Fitting a nanobody to a ferredoxin domain

We start with a nanobody that lays its CDR3 loop along a strand of its target, a (2Fe-2S) ferredoxin domain-containing protein from Chloroflexota, while framework residues meet a neighboring helix.

Here is the target: MVAVTVCVGSSCYVRGSDRVAEALERLIREHNLDGRVEVSGAFCMEHCSLGVTVRVDDRIFCQVMPDEVDAFFQNEVLPRCKGEQV

And here is the starting binder: QVQLQESGGGLVQAGGSLRLSCAASGSIGIIYNDGWYRQAPGKQRELLASIFIDGTTHYADSVKDRFTISRDNAKNTVYLQINSLKPEDTAVYYCNSLIIISENNLRWYWGQGTQVTVSS

Co-folded model of the target and the binder:
């Protein structure tokens, strides 16, 4: 299972934490990855001043923009899921 | 496990009003944020209003003069008063809750949606 954590601190919320989470959940459904990828929120992840901070397992990504989540998902989330199919 | 149930939707004439409710049930932790969204056919889901645990509210510019979010913490229910309805407000309306389920671990929960149809 791949754990995706979206920063919900006040700075990230203003930049669209809920939009990022909604997009991730939509993409999980579209790729039939329910139960394989889990989305949650957390505080205390602040590492950038733009966009939303997202952690995928143990890796932190800054500046995830709500409008760019599809590309983020394909580049950073999907590859980790392929390792679990073996 | 938390379940959200929307109610209060329906068919209404242009210029009319509805009050939508979203009741939370199940293993409810501390609710950090509640939001109301809508999705019209062929469009992406749109954030309309949110209310934080401290009572702070935010509204989309498109609805801030007509919609009001409120919350009854004792009932774990969030409301959206939608006034002066226009045909373009026709959509499925969804609530969500961002809930603290353990130390620094929060989860989003979504309702099933309630249809609002505004006729001219």

Numbering runs sequentially along each chain, without an antibody scheme. Every structure and change in binding comes from a prediction model, and none is measured.

In CDR3, the binder's L106 makes a backbone hydrogen bond with target G41, and its W108 nestles among target V6, V8, D18, A21, S40 and G41. The binder's Y37 and W110 hydrogen-bond to D18 and E25 on the target helix. This design is the current lead as we begin.

Our first variant combines N104S, N105E and L106K. N104 hydrogen-bonds to the backbone of target F43, N105 grazes target S40 and G41, and L106 rests against target V8 and F43. If we apply these swaps, predicted binding goes down sharply. The model cannot place the binder reliably. Lysine on a greasy patch is a plausible cause, but we cannot separate the swaps.

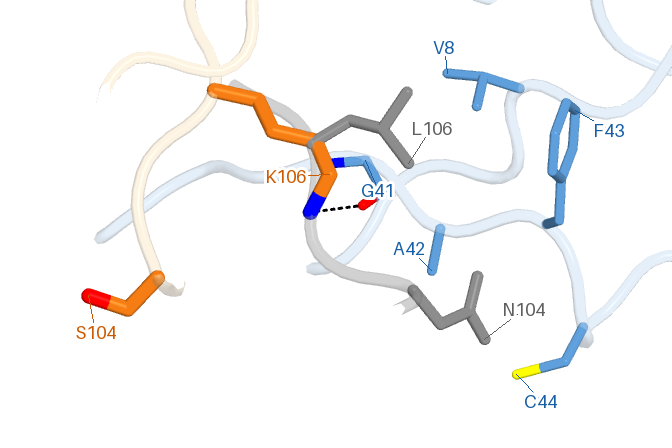
L106K and N104S near target V8, G41, A42 and F43, with old side chains gray, new ones orange and target residues blue. These views use one predicted model apiece and draw its polar contacts as dashes; the text counts only contacts that most of the models share.

Now take L106I alone, at that same contact with target V8, G41 and F43. The effect is a looser predicted hold. Isoleucine keeps those contacts and adds target A42, but the binder's N104 loses A42 and its hydrogen bond to F43. Branching close to the backbone may nudge the loop aside.

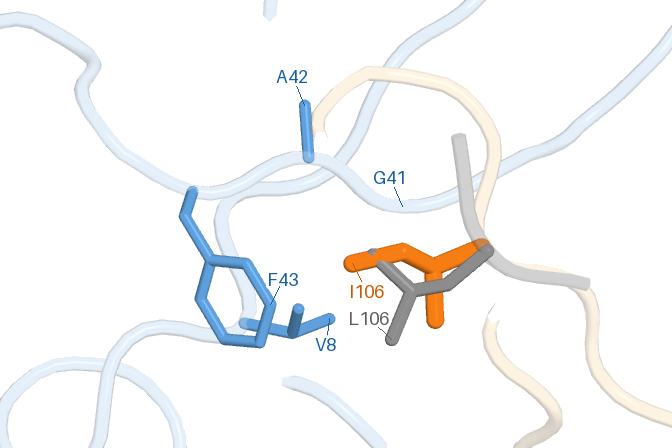
L106I beside target V8, G41, A42 and F43.

Next come L98M, N104G and N105D. L98 touches target V8, while the asparagines lie along target S40 to F43. This form is expected to grip much less tightly. Its position is uncertain, though glycine would remove the side chain that N104 offers the target.

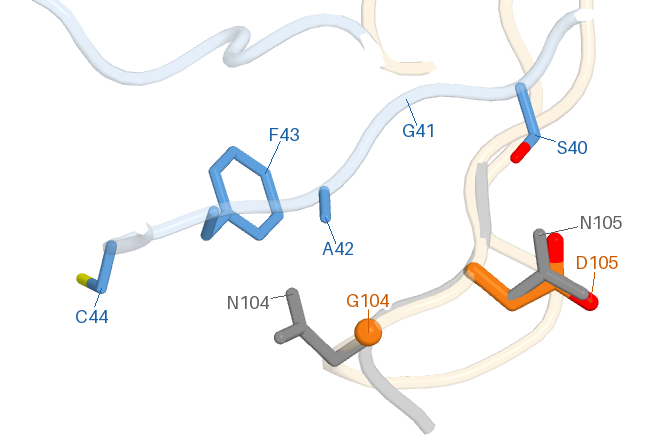
N104G and N105D near target S40, G41, A42 and F43.

Over in CDR1, G29S replaces a glycine with no lasting target contact. Predicted binding remains comparable. Serine makes no regular contact either, which probably explains the indifference.

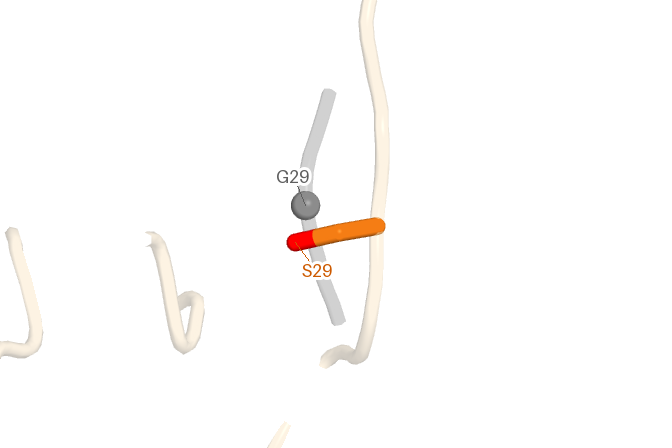
G29S, with no target residue close enough to draw.

R107H replaces an arginine that touches target S40 and forms a salt bridge with target E38. If we make this swap, modelled binding stays about flat. Histidine keeps only the S40 contact, so the bridge seems to contribute little. The starting design is still the current lead.

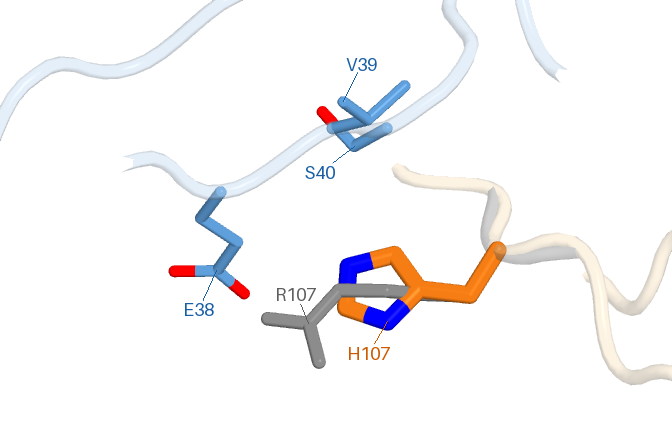
R107H beside target E38, V39 and S40.

Consider Y32L, L98G and L106M together. Y32 leans on target F43, L98 on target V8, and L106 on both. The predicted hold is far looser. No dependable arrangement emerges, perhaps because so much of the cover over this hydrophobic patch changes at once.

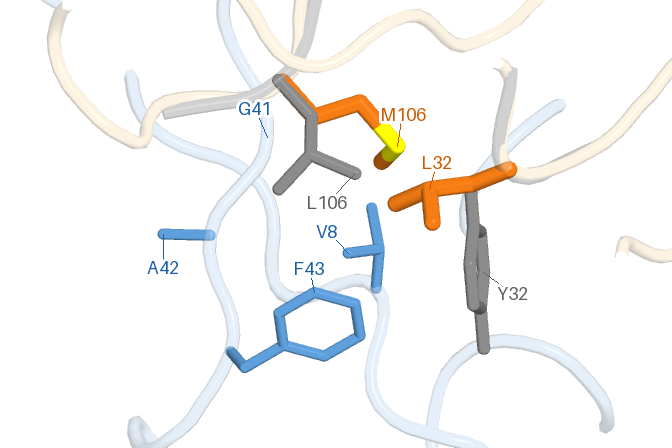
L106M and Y32L, laid onto the earlier design's pose, near target V8, G41, A42 and F43.

Another variant brings N33V, L106Y and W108H. N33 touches target Y13, L106 covers target V8 and F43, and W108 spans the target's strand and helix. This form is computed to grip far less tightly, and the model finds no convincing fit. Histidine may leave tryptophan's space underfilled, but the other swaps could share the blame.

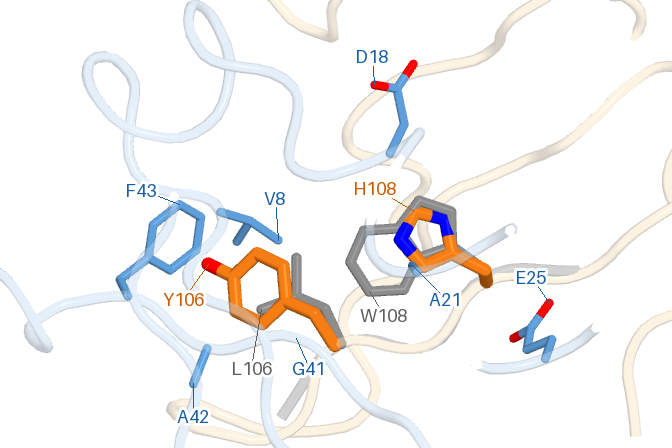
W108H and L106Y, laid onto the earlier design's pose, near target V8, D18, A21, G41 and F43.

L98E changes only the leucine against target V8. Predicted binding deteriorates badly, and the binder has no trustworthy placement. The likely problem is a negative charge set against a hydrophobic residue, with the target's acidic D18 nearby.

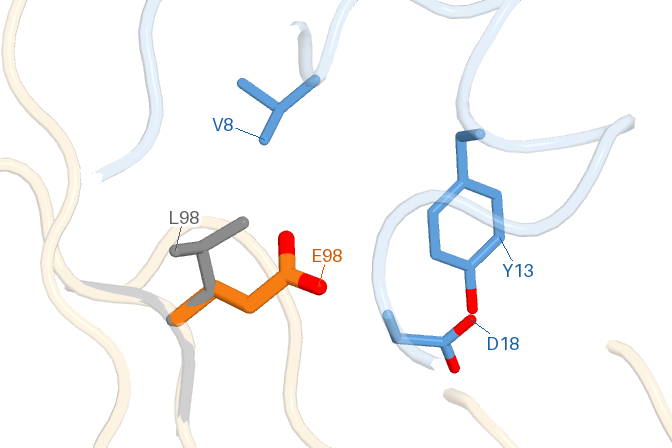
L98E, laid onto the earlier design's pose, near target V8, Y13 and D18.

With R107L, we return to the arginine that meets target E38 and S40. If leucine goes in, expected binding stays roughly level. Like histidine, it retains just S40, again suggesting that the charge is dispensable. We keep the current lead.

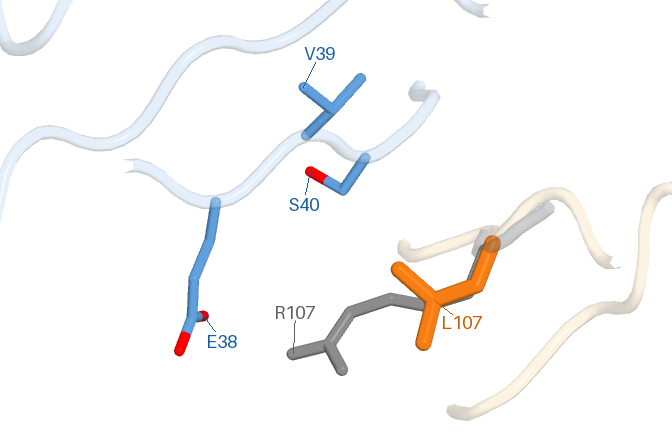
R107L beside target E38, V39 and S40.

Now N33R, in CDR1, where asparagine touches only target Y13. The effect is a much tighter predicted hold. Arginine keeps Y13, hydrogen-bonds to the backbone of target V8 and forms a salt bridge with target D18. The binder's S50 and H58 also close in on Y13, and its W108 gains a hydrogen bond to D18, although R107 loses its bridge to target E38. Arginine's reach and charge probably let it tie the target's loop and helix together. We carry N33R forward in the current lead.

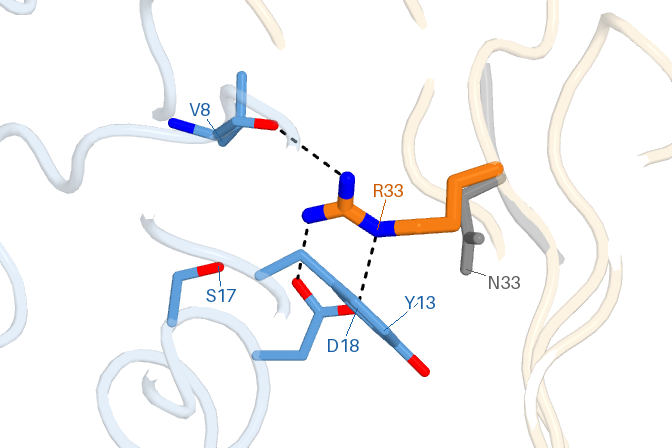
N33R among target V8, Y13, S17 and D18.

On that background we try I30T, R33S and N105L. I30 has no persistent contact, R33 engages target V8, Y13 and D18, and N105 skims target S40 and G41. This form is predicted to grip less tightly. Threonine and leucine behave much like their predecessors, but serine falls out of contact, and the binder's S50 and H58 release Y13. Losing arginine is the likeliest cause, though it is not isolated here.

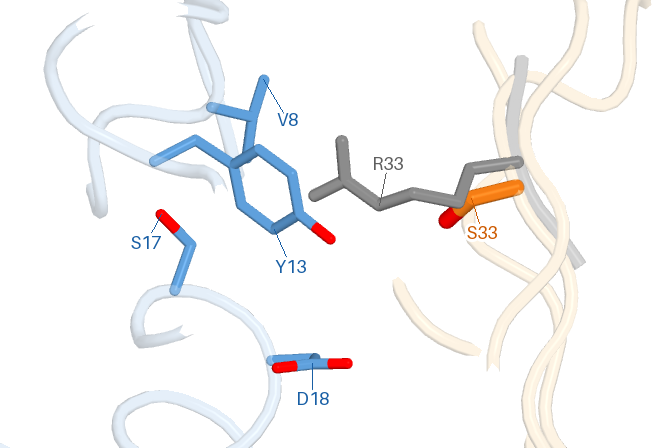
R33S near target V8, Y13, S17 and D18.

R33Y alone replaces the same link to target V8, Y13 and D18. Modelled binding deteriorates steeply. Tyrosine touches only Y13, and the binder's S50 lets go of that residue. New contacts elsewhere, including the binder's L98 against Y13, do not compensate. Bulk apparently cannot stand in for arginine's charge and hydrogen bonding, so R33 stays.

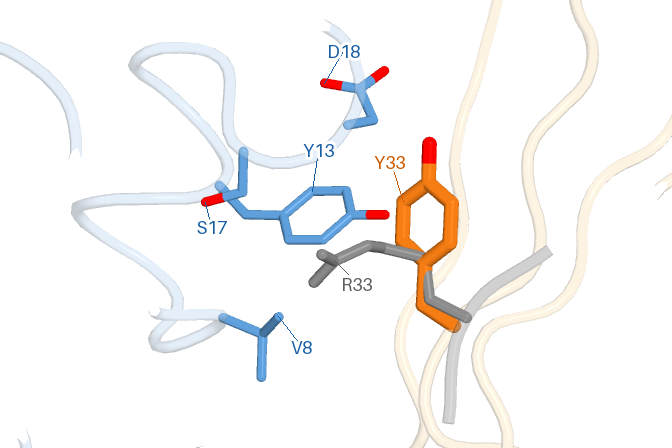
R33Y near target V8, Y13, S17 and D18.

Back in CDR3, we combine S102A, N105Y and L106F. S102 has no regular contact, N105 brushes the target strand, and L106 meets target V8, G41 and F43. If we apply these swaps, predicted binding goes up. A102 stays clear, while Y105 lies against target S40 and hydrogen-bonds to target E38. F106 keeps leucine's contacts, backbone bond included, and adds target A42. The rings plausibly cover the strand better, though neither can be credited alone. All three swaps join R33 in the current lead.

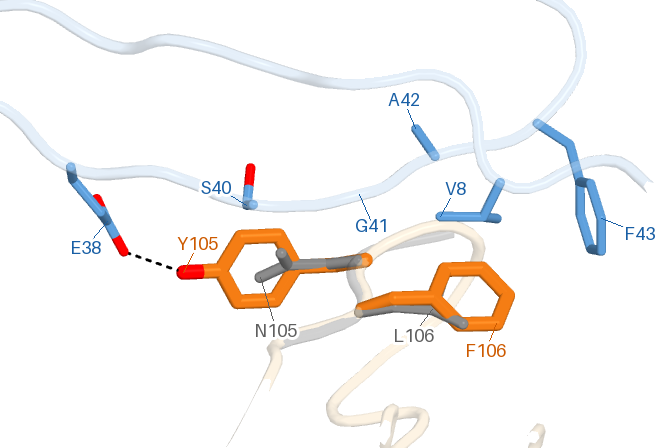
L106F and N105Y along target V8, E38, S40, G41, A42 and F43.

Then we have F52L, Y105W and F106Y. F52, in CDR2, rests on target Y13, Y105 bonds to target E38, and F106 covers target V8 and G41 to F43. The predicted hold is much looser. L52 loses Y13, W105 only skims the strand without the E38 bond, and Y106 loses A42. Any of these losses could matter.

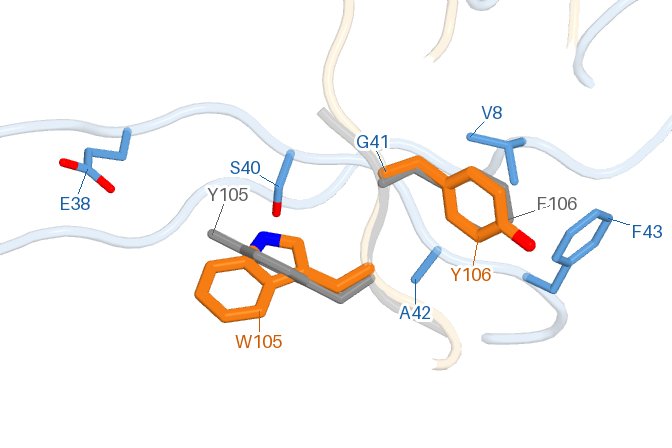
F106Y and Y105W along target V8, E38, S40, G41, A42 and F43.

F52A, L98Y and N104L replace the residues touching target Y13, V8 and F43, respectively. This form is expected to grip far less tightly. The model cannot settle on a placement, so contacts offer no explanation, though alanine lacks a ring and leucine's side chain cannot hydrogen-bond.

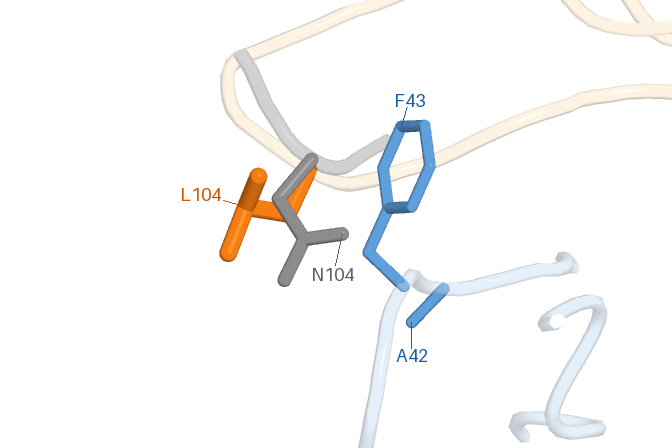
N104L near target A42 and F43.

Y32N, F52Y and F106I alter the rings against target F43, Y13 and the V8 patch. Computed binding deteriorates greatly, with no reliable arrangement to inspect. Removing both rings beside F43 may be responsible, and isoleucine at 106 has already cost predicted binding on its own.

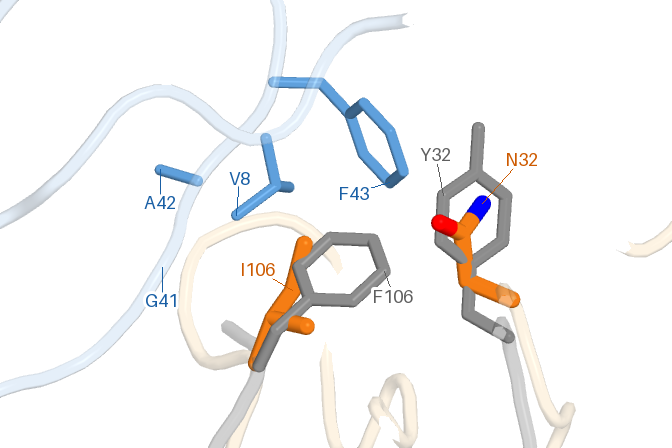
F106I and Y32N near target V8, G41, A42 and F43.

So the best design carries N33R, S102A, N105Y and L106F. It is predicted to bind far better than the start, and the model is confident of its interface.

Here is its sequence: QVQLQESGGGLVQAGGSLRLSCAASGSIGIIYRDGWYRQAPGKQRELLASIFIDGTTHYADSVKDRFTISRDNAKNTVYLQINSLKPEDTAVYYCNSLIIIAENYFRWYWGQGTQVTVSS

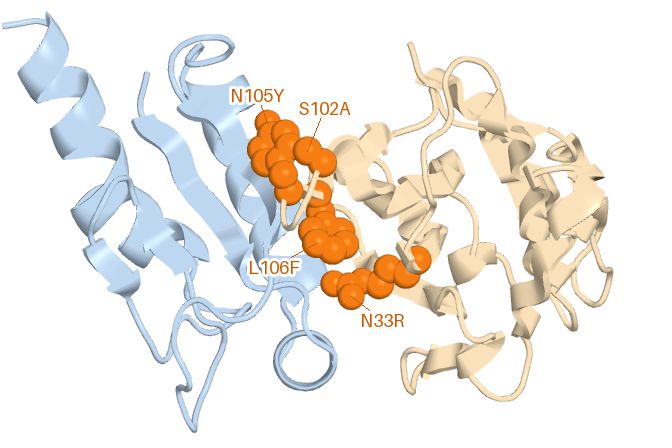
The whole final complex, target pale blue and binder pale orange, with side chains that differ from the start as orange spheres.

What does this target want? The predictions most clearly favor arginine at binder position 33, reaching target D18, S17 and the V8 backbone, with the binder's S50, F52 and H58 gathered around target Y13. They favor hydrophobic cover over target V8 and F43, supplied by the binder's Y32, L98 and F106. Along the target strand, the favored design has hydrogen bonds from N104, Y105 and the backbone of 106. Its W108 fills the space between strand and helix, and its Y37 and W110 bond to the helix, though none of these three is tested alone.

Binder positions 29 and 107 appear tolerant. The predictions argue against glutamate at 98, isoleucine at 106 and giving up arginine at 33, and they suggest caution in changing several hydrophobic contacts at once.